Recognition of a UPF0033 domain-containing protein by a nanobody

A phenylalanine on a helix marks this site on the target, a UPF0033 domain-containing protein. A proline and two valines lie nearby, with polar and charged side chains around them.

Target sequence: MTHHLQVLGYVCPFPVVEAEKAMANLAPGDELVIDFDCTQATESLPRWAMQHGYRVTAFEQTGDAQWRIRIQKAS

Starting nanobody: EVQLVESGGGLVQAGGSLRLFCAASGFTSSIRYTAWLRQAPGKRREWVAMILSSGFTLYADSVKDRFTISRDNAKNTVSLQMNSLKPEDTAIYFCAALAEVTGRGLPSFAHWGQGTQVTVSS

Predicted complex (target, then binder):
Amino acid sequence: MTHHLQVLGYVCPFPVVEAEKAMANLAPGDELVIDFDCTQATESLPRWAMQHGYRVTAFEQTGDAQWRIRIQKAS
Amino acid sequence: EVQLVESGGGLVQAGGSLRLFCAASGFTSSIRYTAWLRQAPGKRREWVAMILSSGFTLYADSVKDRFTISRDNAKNTVSLQMNSLKPEDTAIYFCAALAEVTGRGLPSFAHWGQGTQVTVSS
Repeated sequence: MTHHLQVLGYVCPFPVVEAEKAMANLAPGDELVIDFDCTQATESLPRWAMQHGYRVTAFEQTGDAQWRIRIQKAS
Repeated sequence: EVQLVESGGGLVQAGGSLRLFCAASGFTSSIRYTAWLRQAPGKRREWVAMILSSGFTLYADSVKDRFTISRDNAKNTVSLQMNSLKPEDTAIYFCAALAEVTGRGLPSFAHWGQGTQVTVSS
């Protein structure tokens, strides 16, 4: 199941906070797709995913200072 | 109800170090994240460091690599190790936590300590 989290406009610590909240509600194997525009989150979201054993399946820039990352919840 | 008490503030020379402590009591198992914020005279309160319930840490760019947030779950304390202090770090430092997430997806801090003064002399 794919869940979308839109955190455009969130200041830099909070995209990760919202990602952690959203991931807690997902089942193993589900995917979280995050849209964000906080530059620090380009570093912090992949690091957060790796620390939890989640799998980053895609990461792309979608606009000027805007990104999308796809993270799969591990079983 | 969660209660937070800061300690460890004081006067220190530029280049020095200081460690702040935040002791939590009450319904601490419901805390989702704990943060340190600071307010310098005439400035808005700003976020400094955050630790999530998972142990994941985040820092404001202005303190990255100089400050370290850590948590001792056995003692229900969160600490902030501040190294290489600068006069611009002078502020009242607040410990804050969220036990619940606000609606509309905008996170906030619901529980605050009274603050501890940190003064860095040049």

All structures and binding changes described here come from a computational model that assesses predicted interfaces, and none is measured. Numbering is sequential along each chain and follows no antibody scheme.

At the start, the binder's CDR1 loop meets target Phe14, Val17 and Lys21, while CDR3 meets Tyr10, Phe14 and Lys21. CDR2 spans target residues from Pro13 to Glu20 and from Gln40 to Gln51. Each candidate is made from the current lead, initially the starting nanobody, and compared with it.

1. The first candidate has methionine in place of Pro107, a CDR3 residue resting on target Tyr10 and Phe14. If we introduce this swap, we see steady predicted binding, and the lead stands. Met107 keeps only Phe14, and binder Leu106 also loses Tyr10. A new backbone hydrogen bond from binder Val101 to target Lys21 may compensate.

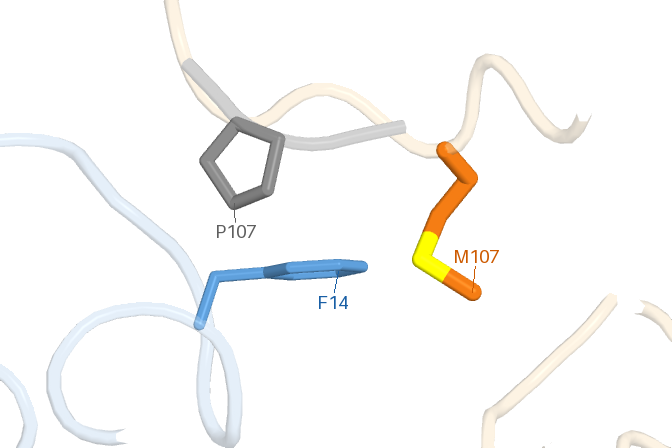
Methionine (orange) in place of Pro107 (gray) near target Phe14 (blue), with the old binder laid onto the new pose. Each close-up shows one of several predicted models, with close polar atoms joined by dashes; the text goes by what most predictions agree on, which may be fewer bonds.

2. Threonine goes in place of Tyr33, which lies against target Phe14 and Val17 from CDR1. This variant shows essentially unchanged binding in the model and is not kept. Thr33 makes no lasting contact, but binder Leu52 gains target Val16, perhaps offsetting the loss.

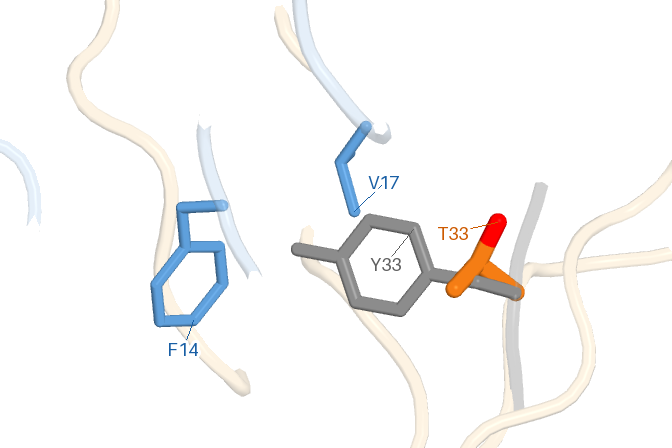
Threonine in place of Tyr33, with target Phe14 and Val17.

3. Leucine in place of Tyr33 removes the same ring from target Phe14 and Val17. The thing to know about this swap is that it weakens the predicted interaction, so it is dropped. Leu33 reaches only Val17, and binder Val101 loses target Lys21. Since the smaller threonine is tolerated, leucine's shape is a likelier cause than lost bulk.

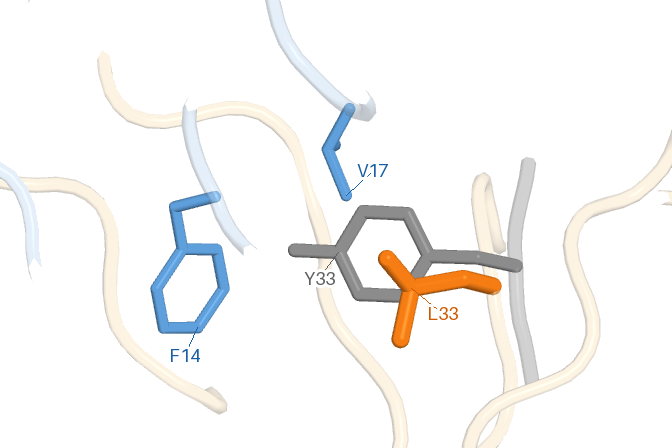
Leucine in place of Tyr33, with target Phe14 and Val17.

4. Tyrosine in place of Phe109 adds a hydroxyl to a CDR3 ring that sits against target Phe14. If we make this swap, we see tighter predicted binding, and the candidate becomes the current lead. Tyr109 retains Phe14, while binder Val101 loses target Lys21. The hydroxyl may suit a partly exposed position, but the contacts do not explain the gain.

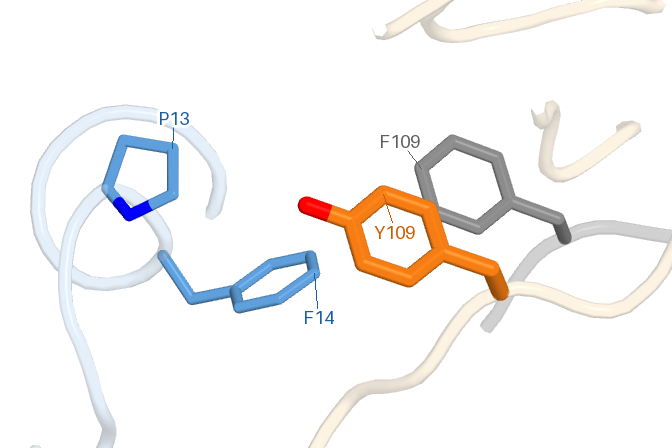
Tyrosine in place of Phe109, with target Pro13 and Phe14.

5. Leucine in place of Tyr33 returns, now alongside Tyr109, again replacing a partner of target Phe14 and Val17. The variant shows sharply reduced predicted binding and is set aside. The model cannot place it reliably on the target. Leucine thus appears to fit poorly in both backgrounds, though the larger penalty here is unexplained.

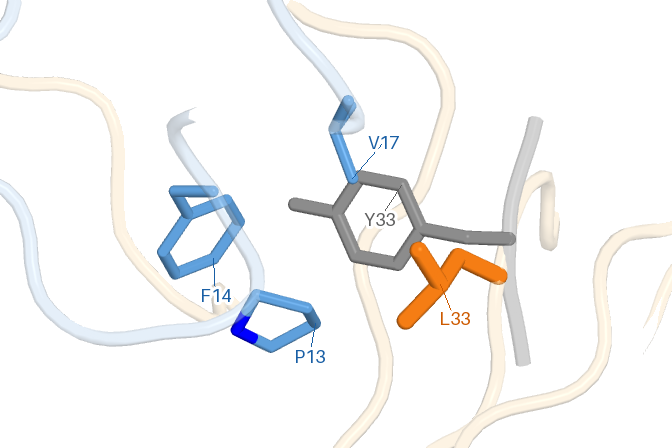
Leucine in place of Tyr33, with target Pro13, Phe14 and Val17.

6. Asparagine goes in place of Leu106, a CDR3 residue leaning on target Tyr10. The point to note is that this swap strengthens the modelled interaction, and it is carried forward. Asn106 still lies against Tyr10 and adds a hydrogen bond to it. A small amide probably suits this target loop because it offers polar pairing as well as contact.

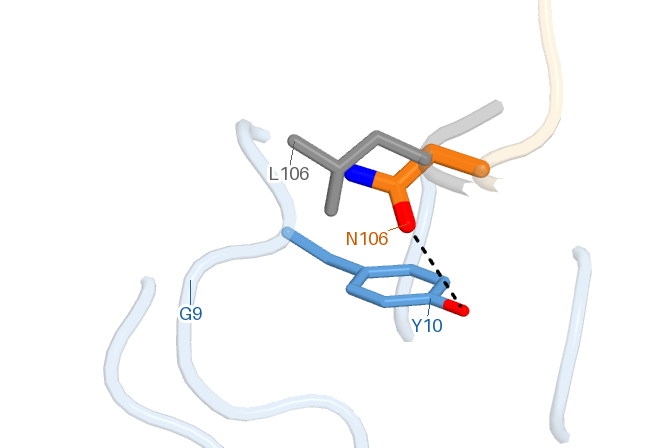
Asparagine in place of Leu106, with target Gly9 and Tyr10.

7. Arginine in place of Ser53 lengthens a CDR2 side chain that has no consistent target contact. If we introduce it, predicted binding holds steady, and the lead is unchanged. Arg53 only grazes target Glu20, so the opposite charges probably pair too loosely to help.

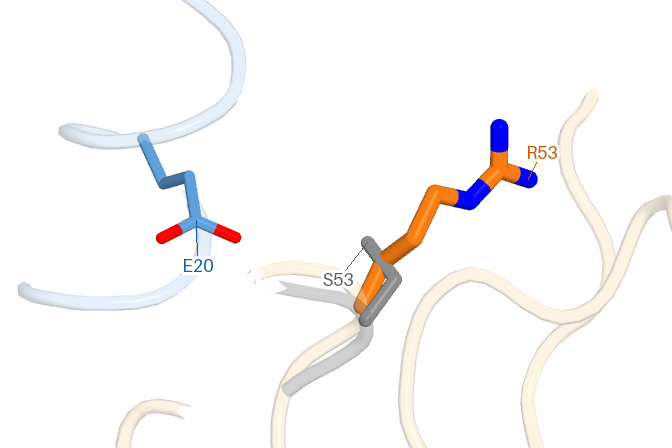
Arginine in place of Ser53, with target Glu20.

8. Glutamate in place of Arg32 reverses a CDR1 charge that lies against target Lys21. This variant shows about the same computed binding and is not adopted. Glu32 hardly reaches Lys21, so any improved attraction may be cancelled by lost packing.

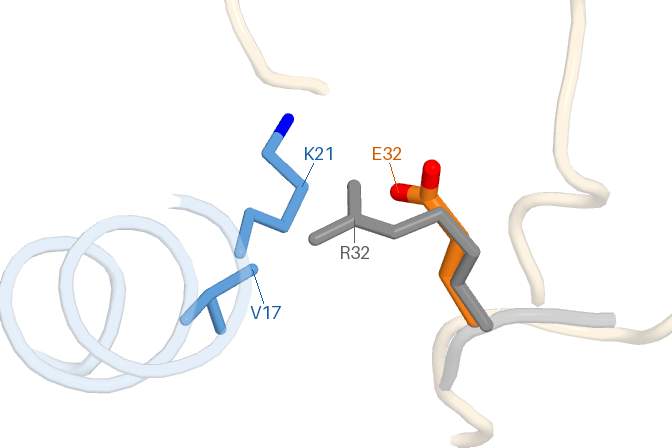
Glutamate in place of Arg32, with target Val17 and Lys21.

9. Asparagine goes in place of Pro107, which in the current lead meets target Tyr10, Phe14 and Glu18. The thing to know is that this weakens the predicted interaction, so proline stays. Asn107 holds none of those contacts. Given that methionine is tolerated in the starting design, the position seems to favor a nonpolar surface against Phe14.

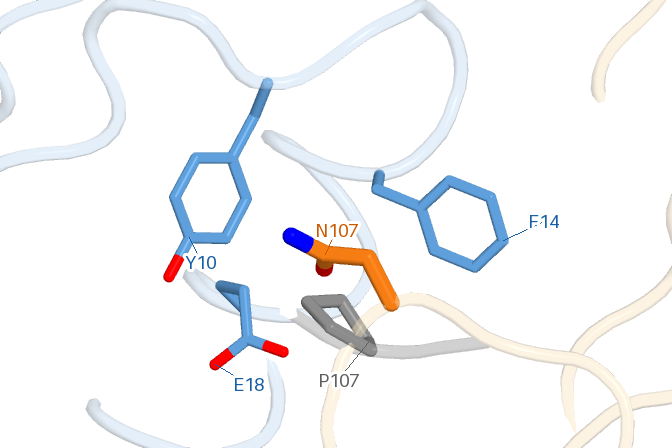
Asparagine in place of Pro107, with target Tyr10, Phe14 and Glu18.

10. Threonine in place of Ser54 adds a methyl group to a CDR2 residue hydrogen-bonded to target Glu20. If we make the swap, we see little change in predicted binding, and serine remains. Thr54 keeps the bond and also presses against Glu20, suggesting that the shared hydroxyl matters more than the extra carbon.

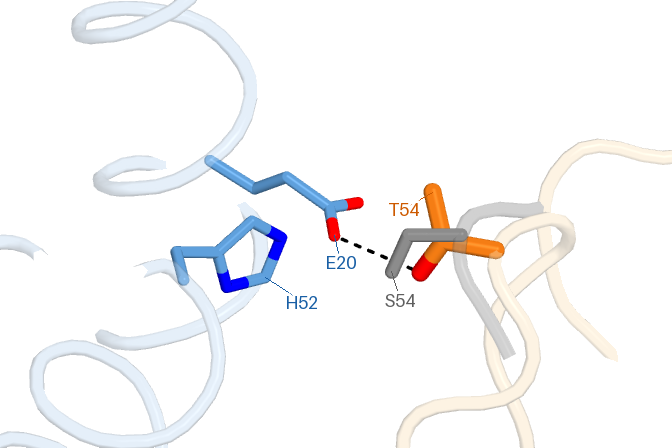
Threonine in place of Ser54, with target Glu20 and His52.

11. Four CDR2 swaps come together: aspartate in place of Met50, lysine in place of Ser53, leucine in place of Phe56 and leucine in place of Tyr59. In the lead, Met50 covers target Pro13, Phe14 and Val17, and Phe56 sits among target Val16, Arg47, Trp48 and Gln51. Ser53 has no regular partner, while Tyr59 makes a backbone hydrogen bond to target Gln40. The variant shows greatly reduced predicted binding and is discarded. No dependable bound arrangement emerges. A charge on a nonpolar patch and the loss of a well-surrounded ring are plausible causes, but neither is tested alone.

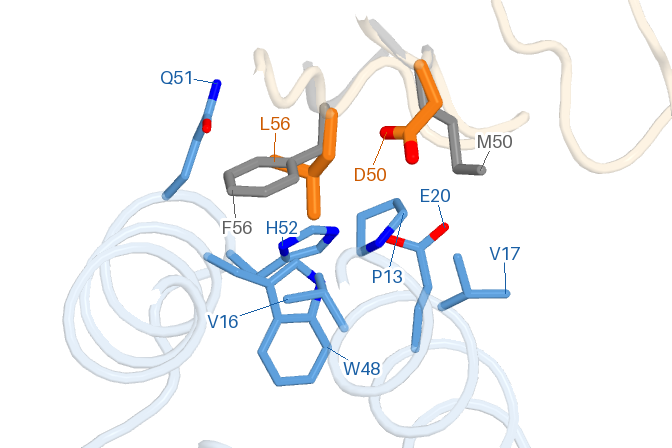
Aspartate in place of Met50 and leucine in place of Phe56, laid onto the earlier design's pose, with target residues including Pro13, Val16, Val17 and Trp48.

12. This candidate combines methionine in place of Tyr33, lysine in place of Ser53, leucine in place of Tyr59 and glycine in place of Ser108. Beforehand, Tyr33 meets target Phe14 and Val17, Ser53 has no regular partner, Tyr59 has its backbone bond to target Gln40, and Ser108 in CDR3 brushes Phe14. The thing to know about this set is that it strengthens the predicted interaction, and all four swaps enter the lead. Met33 and Leu59 preserve their predecessors' contacts, while Lys53 skims target Glu20 and Gly108 skims Phe14. Elsewhere, binder Leu52 gains Val17, Ser54 gains a backbone bond to Glu20, Leu58 trades target Val16 for Gln40, and Met50 loses Phe14 and Val17. CDR2 may be settling more favorably, but no single swap can take the credit.

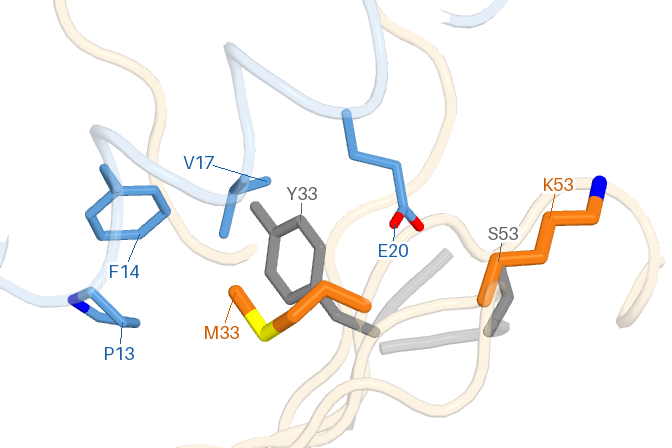
Methionine in place of Tyr33 and lysine in place of Ser53, with target Pro13, Phe14, Val17 and Glu20.

13. Methionine in place of Tyr109 exchanges the CDR3 ring on target Phe14 for a flexible chain. If we introduce it, we see far looser predicted binding, so tyrosine stays. The binder's placement becomes uncertain. Both phenylalanine and tyrosine engage Phe14 from here, which suggests that contact between aromatic rings matters.

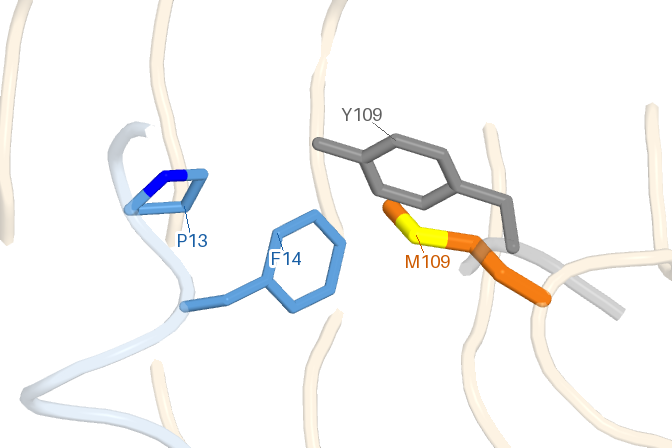
Methionine in place of Tyr109, laid onto the earlier design's pose, with target Pro13 and Phe14.

14. The next candidate carries aspartate in place of Met50, leucine in place of Phe56, glutamine in place of Thr57 and serine in place of Pro107. In CDR2, Met50 touches target Pro13, Phe56 meets target Val16, Ser44, Arg47, Trp48 and Gln51, and Thr57 has a backbone bond to Arg47. In CDR3, Pro107 rests on target Tyr10 and Phe14. The variant shows much weaker modelled binding and is dropped. It yields no trustworthy complex. Losing nonpolar packing in two loops may be responsible, although the effects cannot be separated.

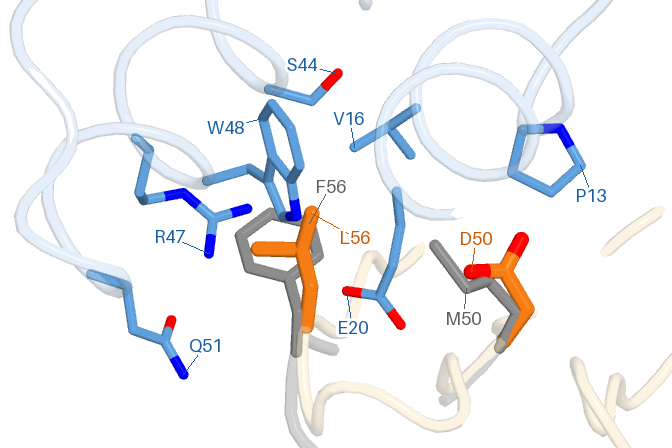
Leucine in place of Phe56 and aspartate in place of Met50, laid onto the earlier design's pose, with target residues including Pro13, Val16, Arg47 and Trp48.

15. Glutamine goes in place of Gly105, a CDR3 residue just within reach of target Tyr10. What matters about this swap is that it severely weakens the predicted interaction, and glycine is retained. Gln105 touches Tyr10 just as faintly, so the contacts offer no explanation. The loop may need a backbone conformation that glycine adopts more easily.

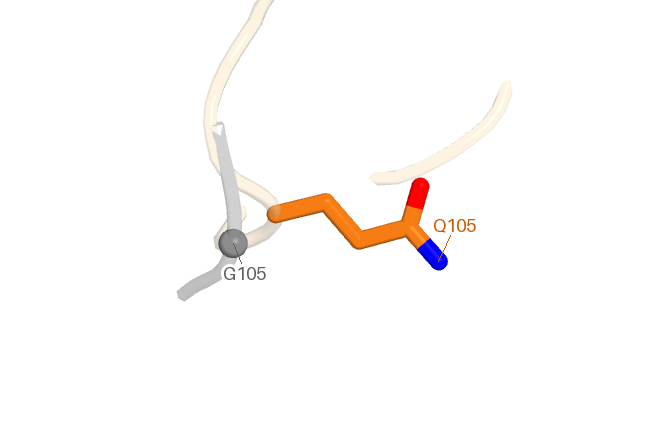
Glutamine in place of Gly105, with no target residue close enough to be drawn.

16. Phenylalanine in place of Gly55 in CDR2 accompanies three CDR3 swaps: serine in place of Asn106, alanine in place of Pro107 and lysine in place of Tyr109. Gly55 has no stable contact, and Asn106 by now only brushes target Gly9 and Tyr10. Pro107 meets target Tyr10 and Phe14, and Tyr109 meets Phe14. If we introduce all four, predicted binding is far looser, and the lead stands. The model finds no convincing placement. Loss of the ring at 109 would agree with candidate 13, but the other swaps may contribute.

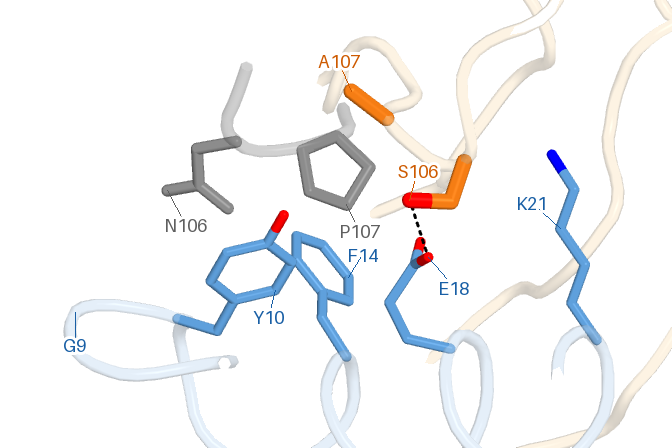
Alanine in place of Pro107 and serine in place of Asn106, with target Gly9, Tyr10, Phe14, Glu18 and Lys21.

17. Histidine goes in place of Leu98, a CDR3 residue in marginal contact with target Phe14 and Val17. The variant shows improved predicted binding and becomes the current lead. His98 settles against both residues and hydrogen-bonds to target Lys21. Its flat ring and polar nitrogens probably suit this boundary between nonpolar and charged surface.

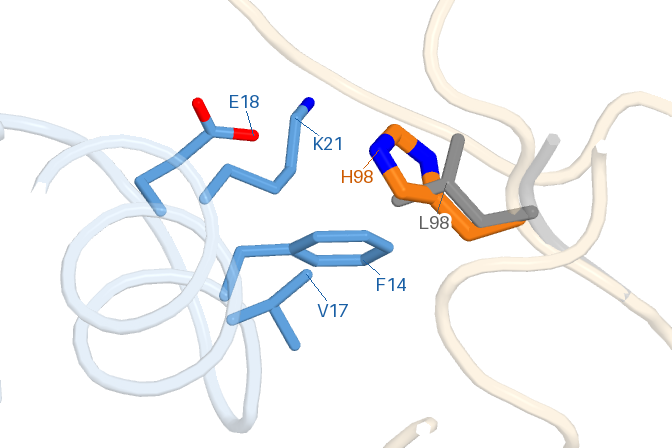
Histidine in place of Leu98, with target Phe14, Val17, Glu18 and Lys21.

Candidate 17 is the best design overall, with a confidently modelled interface and far better predicted binding than the start. It carries the new residues Met33, Lys53, Leu59, His98, Asn106, Gly108 and Tyr109.

Final nanobody: EVQLVESGGGLVQAGGSLRLFCAASGFTSSIRMTAWLRQAPGKRREWVAMILKSGFTLLADSVKDRFTISRDNAKNTVSLQMNSLKPEDTAIYFCAAHAEVTGRGNPGYAHWGQGTQVTVSS

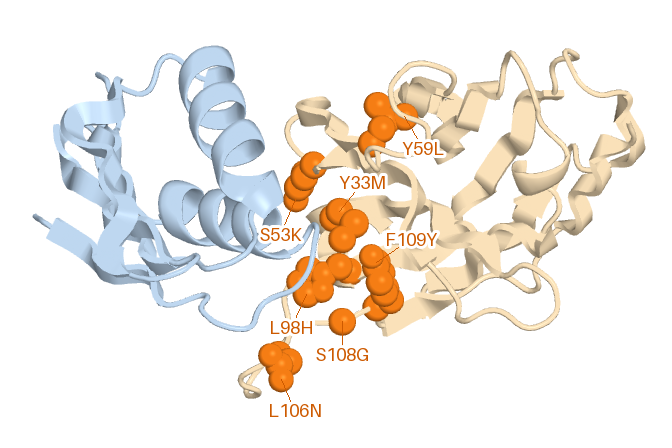
The whole final complex, with the target pale blue, the binder pale orange and the side chains that differ from the start as orange spheres.

The predictions favor a binder that surrounds target Phe14 with an aromatic ring at 109, preferably tyrosine, a nonpolar residue such as proline at 107, and histidine at 98, which also reaches target Lys21. Methionine or tyrosine at binder position 33 covers target Phe14 and Val17, although threonine is tolerated. Beside target Tyr10, the preference is for glycine at 105 and asparagine at 106, even though the latter's hydrogen bond does not persist.

In CDR2, the favored designs keep Met50 on target Pro13, Phe56 between target Val16 and the helix bearing Trp48, and a small hydroxyl side chain at 54 for target Glu20. Binder positions 57 and 59 make backbone bonds to target Arg47 and Gln40. Complementary charges introduced singly at 32 or 53 bring no predicted gain. The model disfavors leucine at 33, glutamine at 105, asparagine at 107 and methionine at 109. It also disfavors the combinations that put aspartate at 50 with leucine at 56.